The target is the bacterial toxin HigB-1.

Target sequence: MALEFKDKWLEQFYEDDKRHRLIPSSIENALFRKLEILDAAQAESDLRIPPGNRFEHLEGNLKGWCSIRVNKQYRLIFQWVDGVALNTYLDPHKY

Starting nanobody, numbered sequentially along the chain: EVQLVESGGGVVQPGGSLRLSCVASRITFNKYPHAWYRQTPGNQRDWLATIYRRDLTDYADSVKGRFTVSRDNAKNTVYLQMNSLRPEDTALYYCRDFANDYWGQGTLVTVSS

Predicted starting complex, target first:
């Protein structure tokens, strides 16, 4: 599997099309697109497209983690190891 | 084995329209996103549009409202409809399948009066 999840409910959203109270309905299409990018990507350069992903390696307490934006309030946080997004979770974050 | 073949390029006047086609392998077509890029000489490829599963789409600001990506699953084909073309849209246009790191040879679009 090219994409691994921290939370079972996020996996169920992506794989089984199951809604969850922590996923606002307004972000579901954007979230699915971003998860599909993480699942399909083969290199870090793939994570930079579209540019709105704002792909970055995080600093401080999250050093060793990466992020891409879902929208103004949410991002996906993950570890990128050998072409696989690991421990992926949805983070409410104001930009 | 996995091939991406672009077509539909040509010469068109400013304000005109073209539709590009990208024929993809049947095996990967519905499984991965497909994207359109363009390139001018001496520059890197610029991302334009992506079509995802469930026909979700995303566009670069420079083409939003003028270009539309779509697909026909029966033909394993992704399209780029380009309207209101401008001279700065002149480029070699490529499609890409995220399942493989392959690029087609591209199809040339020239917008000139």
């Amino acid at each position: 599997m090219a994409l691994e999840f921290k939370d079972k409910w996020l996996e169920q959203f992506y794989e089984d099309d199951k809604r969850h109270r922590l996923i606002p309905s307004s972000i579901e299409n954007a979230l699915f697109r971003k998860l599909e990018i993480l699942d399909a990507a083969q290199a870090e350069s793939d994570l930079r497209i579209p540019p709105g992903n704002r792909f970055e390696h995080l600093e401080g307490n999250l050093k060793g983690w990466c992020s891409i934006r879902v929208n103004k309030q949410y991002r996906l946080i993950f570890q990128w190891v050998d072409g696989v997004a690991l421990n992926t979770y949805l983070d409410p974050h104001k930009y | 084995e996995v091939q991406l073949v672009e077509s539909g390029g040509g010469v068109v006047q400013p304000g005109g329209s073209l539709r590009l086609s990208c024929v993809a392998s049947r095996i990967t077509f519905n499984k991965y996103p497909h994207a359109w890029y363009r390139q001018t000489p001496g520059n890197q490829r610029d991302w334009l549009a992506t079509i995802y599963r469930r026909d979700l789409t995303d566009y670069a600001d420079s083409v939003k409202g003028r270009f539309t990506v779509s697909r026909d699953n029966a033909k394993n084909t992704v399209y780029l409809q380009m309207n209101s073309l401008r001279p700065e849209d002149t480029a070699l246009y490529y499609c890409r399948d995220f399942a493989n790191d392959y690029w087609g040879q591209g199809t040339l679009v020239t917008v000139s009066s």

Every structure and binding effect described here is predicted by computation, not measured.

Is the nanobody with L56V predicted to be a stronger binder, a weaker binder or unchanged? Much weaker. In CDR2, L56 rests against the target's N29, F32 and R33, whereas the variant cannot be placed reliably. Valine is shorter and branches nearer the backbone, so it probably cannot cover that patch. The starting design remains the parent, the best design so far.

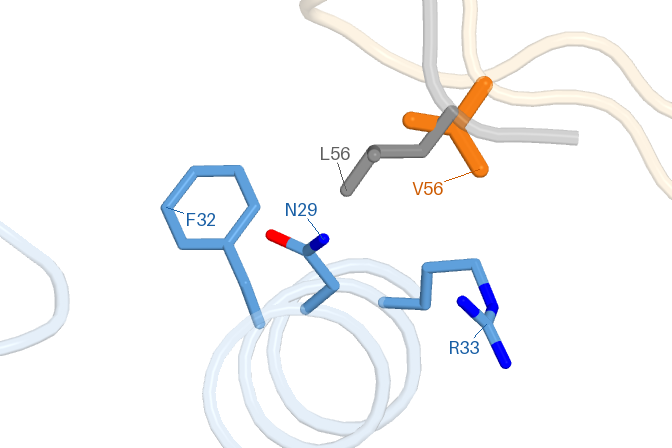
L56V near target N29, F32 and R33, with the old side chain gray, the new one orange and the target's residues blue. The close-ups each come from a single predicted structure, whose polar contacts are dashed; the text goes by what most predictions agree on, which may be fewer bonds.

True or false: with N30S, is the nanobody predicted to bind less well than the parent? False; it does about as well. Neither asparagine nor serine at this CDR1 position touches the target steadily. A backbone hydrogen bond from binder F98 to target Q42 disappears at no evident cost. The parent stays.

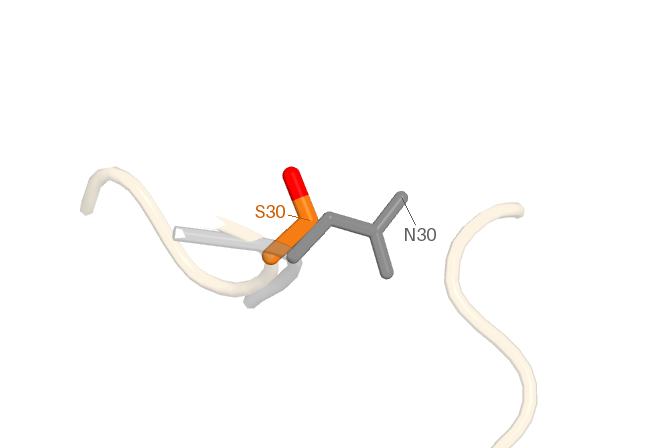
N30S, with no target residue close enough to draw.

What does Y52E do to predicted affinity? It lowers it sharply. The CDR2 tyrosine lies across the target's R33, E36 and I37, and with glutamate no dependable complex emerges. Losing the broad ring and bringing a negative charge near target E36 may both hurt.

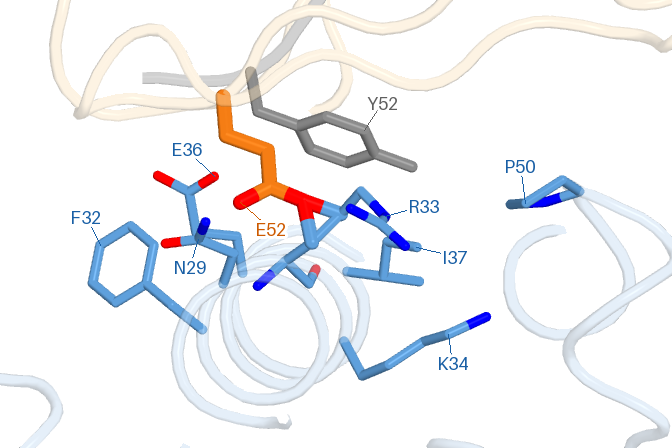
Y52E among target residues including R33, E36 and I37.

Does K31S make the modelled binding stronger, weaker or no different? Essentially no different. This CDR1 position has no lasting target contact before or after, so its positive charge seems dispensable. The mutation is not kept.

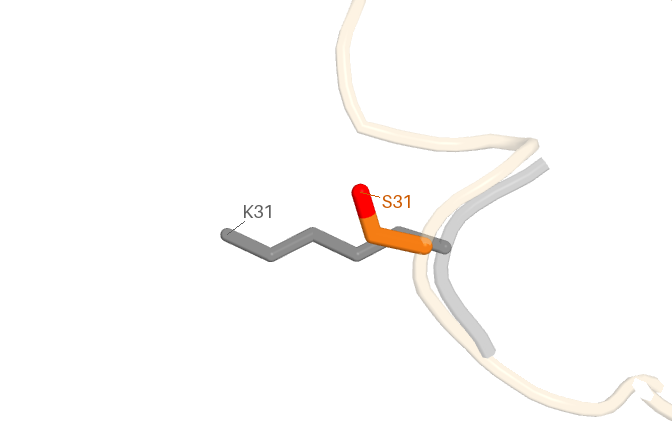
K31S, with no target residue near enough to show.

Is it true that Y52R leaves the nanobody binding less well in the prediction? True, it binds less well. Arginine still touches target E36 and I37 and forms a salt bridge with E36, while binder T57 gains a backbone hydrogen bond to target R33. But position 52 no longer lies against R33, binder W47 leaves target P51, and binder R53 loses its packing and backbone hydrogen bond with E36. The new charge pair apparently cannot replace the ring's fit.

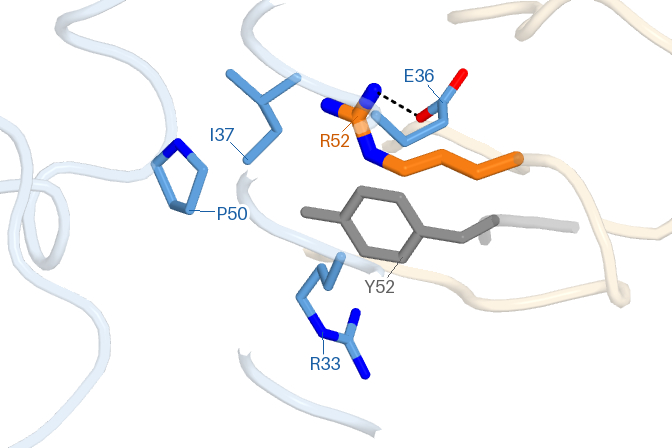
Y52R beside target R33, E36, I37 and P50.

How does Y32H affect computed affinity? It raises it, and this variant becomes the parent. Tyrosine and histidine at this CDR1 position both only graze the target's E36 and A40, so the contacts do not explain the gain.

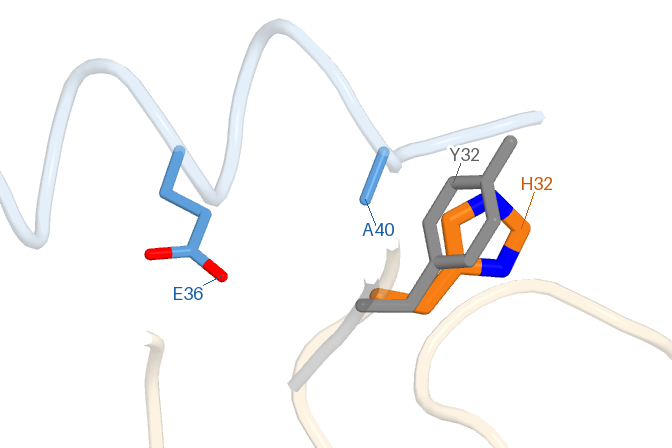
Y32H near target E36 and A40.

Where does P33A fall in the prediction: stronger, weaker or unchanged? Weaker. The CDR1 proline nestles against target E36 and A40. Alanine trades that packing for a backbone hydrogen bond to E36, and binder A99 picks one up to target Q42. Proline's snug ring, and perhaps its stiffening of the loop, seems to be worth more.

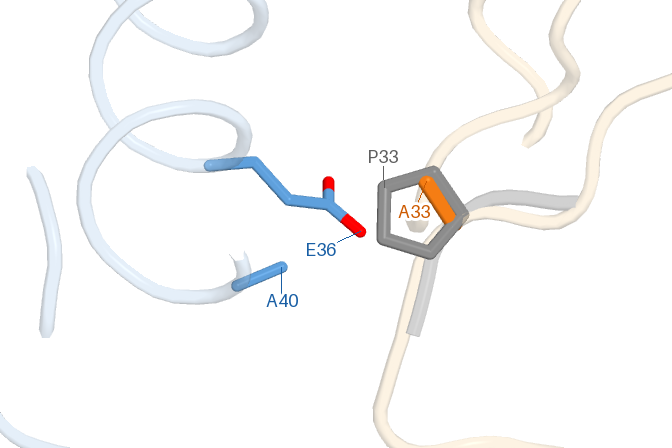
P33A beside target E36 and A40.

With D58Y, is it true that predicted binding falls below the parent's? True, and by a wide margin. The CDR2 aspartate touches target R33 and forms a salt bridge with it, while the variant has no trustworthy placement. A bulky, neutral ring cannot supply that charge pairing, which is a likely cause.

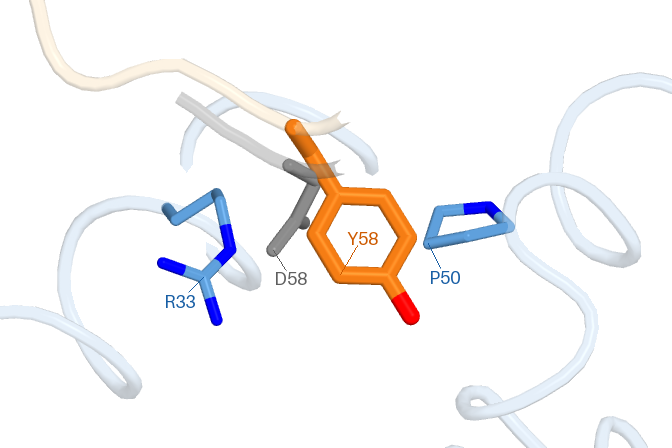
D58Y near target R33 and P50.

What happens to predicted affinity with F98I? It rises, and the mutation joins Y32H in the parent. In CDR3, phenylalanine touches target I37 and D46, whereas isoleucine sits against A40. Binder D58 also gains contact with target P50, and binder A99 a backbone hydrogen bond to target Q42. A smaller aliphatic side chain may let the surfaces settle together better.

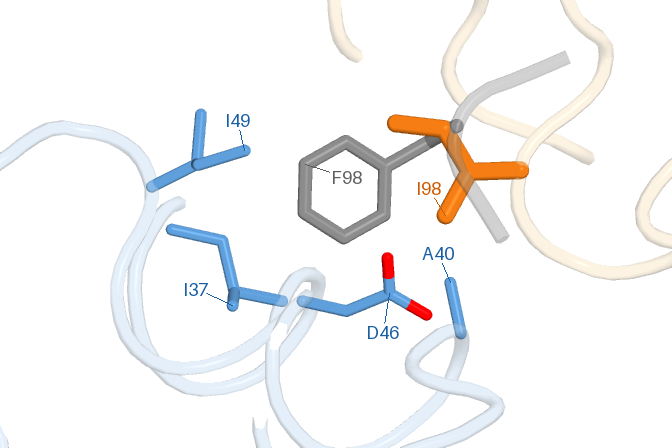
F98I among target I37, A40, D46 and I49.

Is the I98V variant expected to bind more strongly, more weakly or the same? About the same. Valine meets target A40 just as isoleucine does, suggesting that either compact, branched side chain suffices. The parent keeps isoleucine.

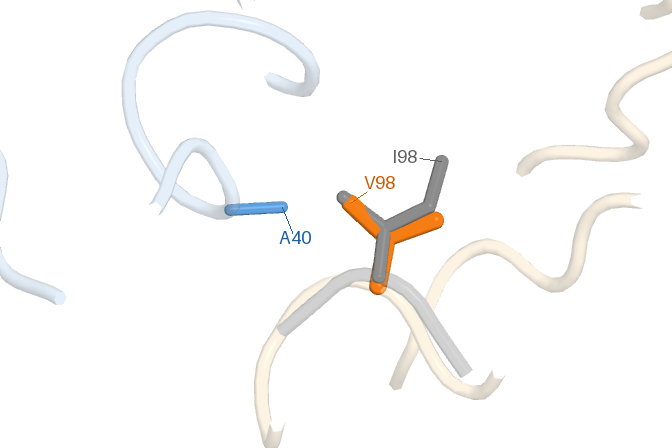
I98V beside target A40.

True or false: does R54K weaken the modelled binding? False; it binds better now, and the mutation is carried forward. Both residues at this CDR2 position form a salt bridge with target D17 and lean on F32. Lysine preserves the positive charge, but the unchanged contacts do not reveal why it is preferred.

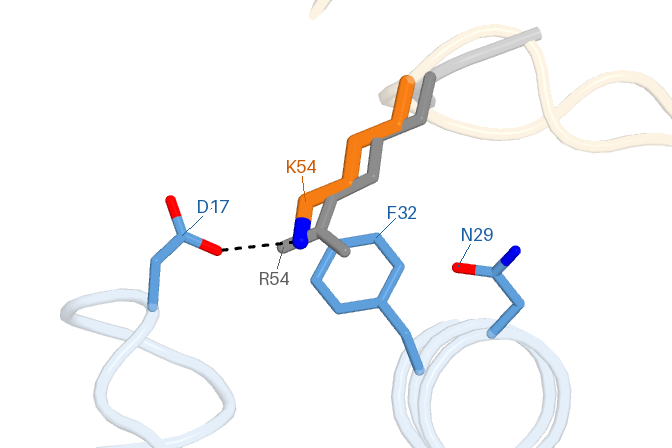
R54K near target D17, N29 and F32.

What does Y52E do to predicted affinity in this updated parent? It lowers it greatly, as before. The tyrosine's contacts with target R33, E36 and I37 again give way to an uncertain complex. The mutations kept in the meantime do not make glutamate tolerable here.

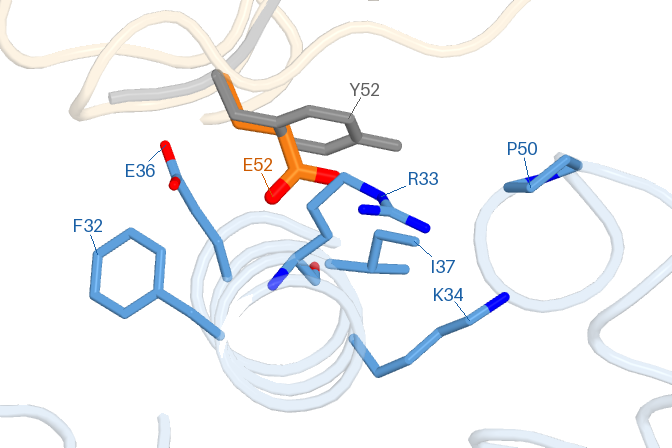
Y52E, with the variant laid onto the earlier design's pose, near target residues including R33, E36 and I37.

Stronger, weaker or unchanged: what is predicted for A99N? Weaker. Like alanine, asparagine at this CDR3 position touches target A40 and makes a backbone hydrogen bond to Q42. The contacts leave the loss unexplained, though a larger, polar side chain may fit less comfortably.

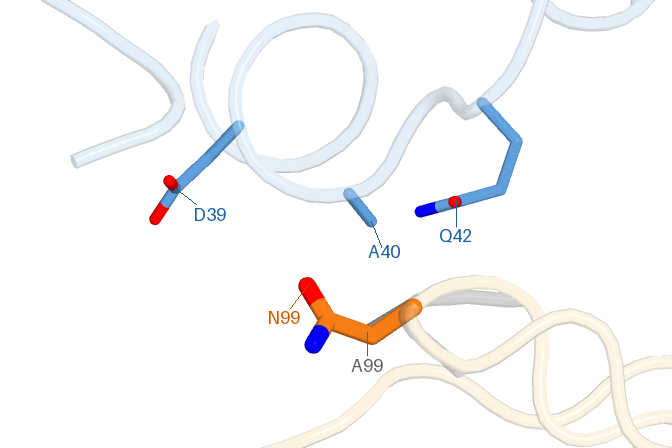
A99N near target D39, A40 and Q42.

Is it true that Y52N is expected to bind less well than the parent? True, far less well. Without the tyrosine against target R33, E36 and I37, the nanobody again has no reliable position. Asparagine is neutral, so charge repulsion cannot account for every loss here. The missing aromatic surface is a better fit to all the results, with arginine's long chain perhaps a partial substitute.

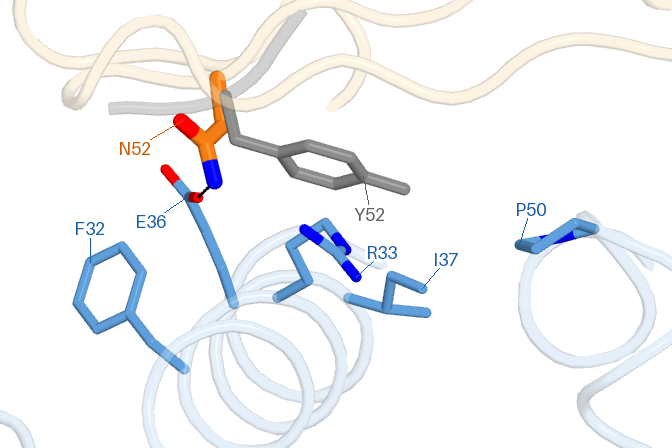
Y52N among target F32, R33, E36, I37 and P50.

How does computed affinity respond to K54G? It drops. Lysine pairs with target D17 and touches F32, while glycine holds no steady contact. The position appears to benefit from a long, positive side chain, which both lysine and arginine provide.

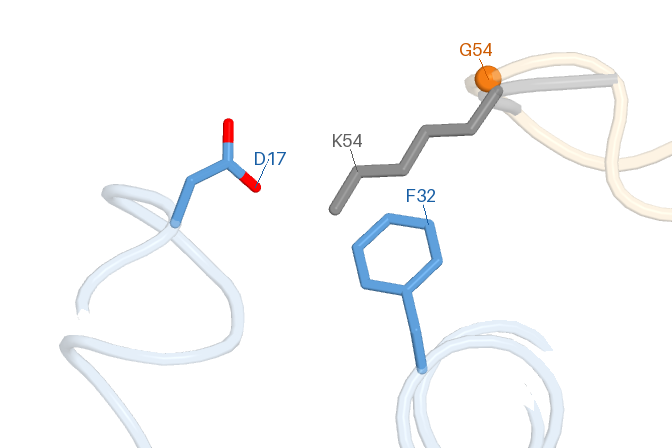
K54G near target D17 and F32.

Does D58E give a stronger predicted binder, a weaker one or no change? A weaker one. Glutamate retains both the salt bridge with target R33 and the contact with P50, so no lost contact accounts for this. Its extra methylene may make the same pairing more awkward.

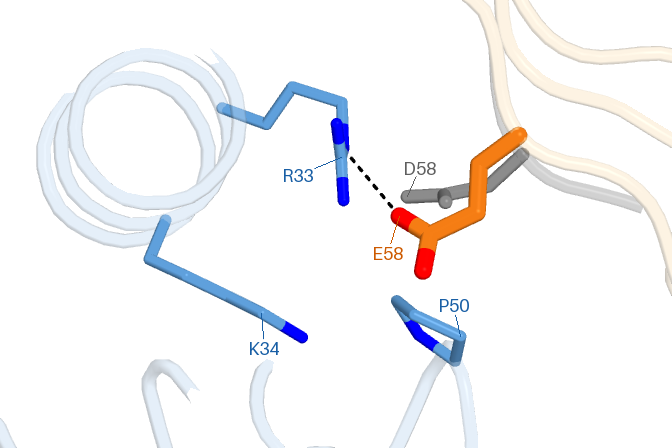
D58E beside target R33, K34 and P50.

True or false: with R53W, does predicted binding fall short of the parent's? True, it binds less well. This CDR2 arginine hydrogen-bonds to target Y14, lies against F32 and E36, and forms a salt bridge with E36. Tryptophan keeps only the F32 contact and the position's backbone hydrogen bond to E36, and binder L56 loses touch with F32. Bulk seems a poor substitute for arginine's charged, hydrogen-bonding tip.

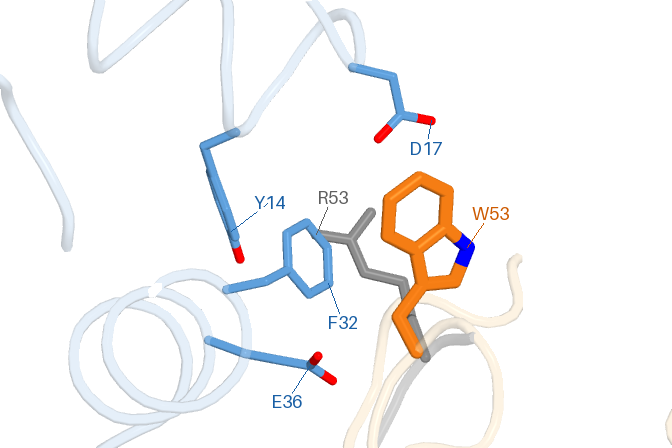
R53W among target Y14, D17, F32 and E36.

What does D58H do to expected affinity? It lowers it steeply. Aspartate pairs with target R33 and touches P50, but the histidine variant cannot be positioned with confidence. Histidine and tyrosine both cost much more than glutamate, suggesting that negative charge matters most here and side-chain length refines the fit.

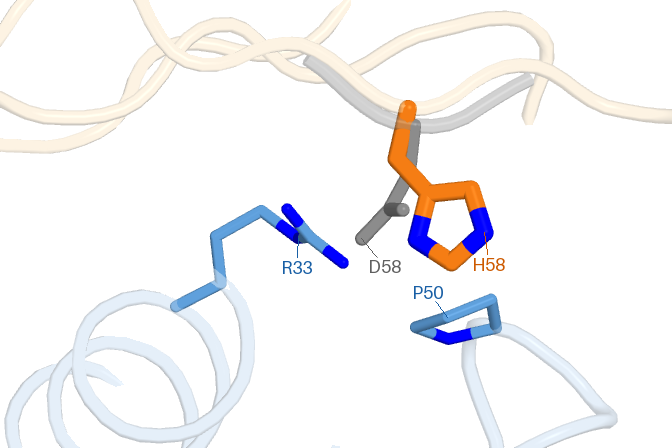
D58H near target R33 and P50.

Which design comes out best overall? It is the one carrying Y32H, F98I and R54K, which has a confidently modelled interface and is predicted to bind far better than the starting nanobody.

Its sequence: EVQLVESGGGVVQPGGSLRLSCVASRITFNKHPHAWYRQTPGNQRDWLATIYRKDLTDYADSVKGRFTVSRDNAKNTVYLQMNSLRPEDTALYYCRDIANDYWGQGTLVTVSS

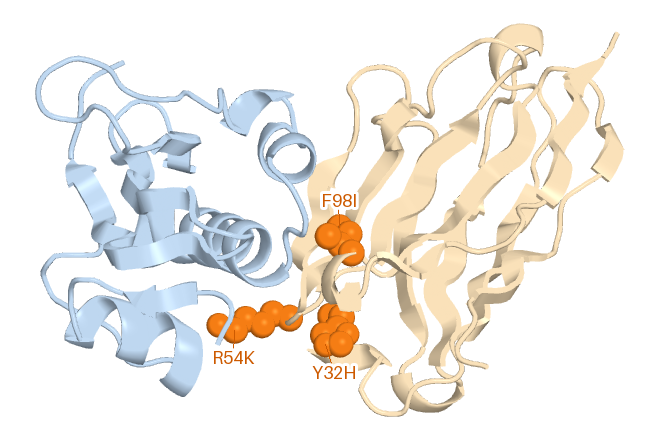
The whole final complex, with the target pale blue, the nanobody pale orange and the side chains that differ from the start as orange spheres.

So what does HigB-1 want from a binder? The predictions favor a CDR2 that combines close packing with matched charges along the target helix running through N29 to A40. That means tyrosine at binder position 52 over target R33, E36 and I37, and leucine at 56 against target N29, F32 and R33. It also means arginine at 53 for target Y14 and E36, a positive residue at 54, preferably lysine, for target D17, and aspartate at 58 for target R33.

Around target A40, the predictions favor compact side chains: proline at binder position 33, isoleucine or valine at 98, and alanine at 99. Histidine is preferred to tyrosine at 32 for no clear reason, while 30 and 31 each tolerate serine. Binder W47 against target I49, P50 and P51, binder R96 paired with target D46, and binder D101 against target Q42 complete the interface, though no variant tests them.

The changes predicted to cost most are glutamate or asparagine at 52, valine at 56, and tyrosine or histidine at 58. Removing the positive charge at 53 or 54 is also disfavored, and a new salt bridge or hydrogen bond should not be counted on to repay lost packing.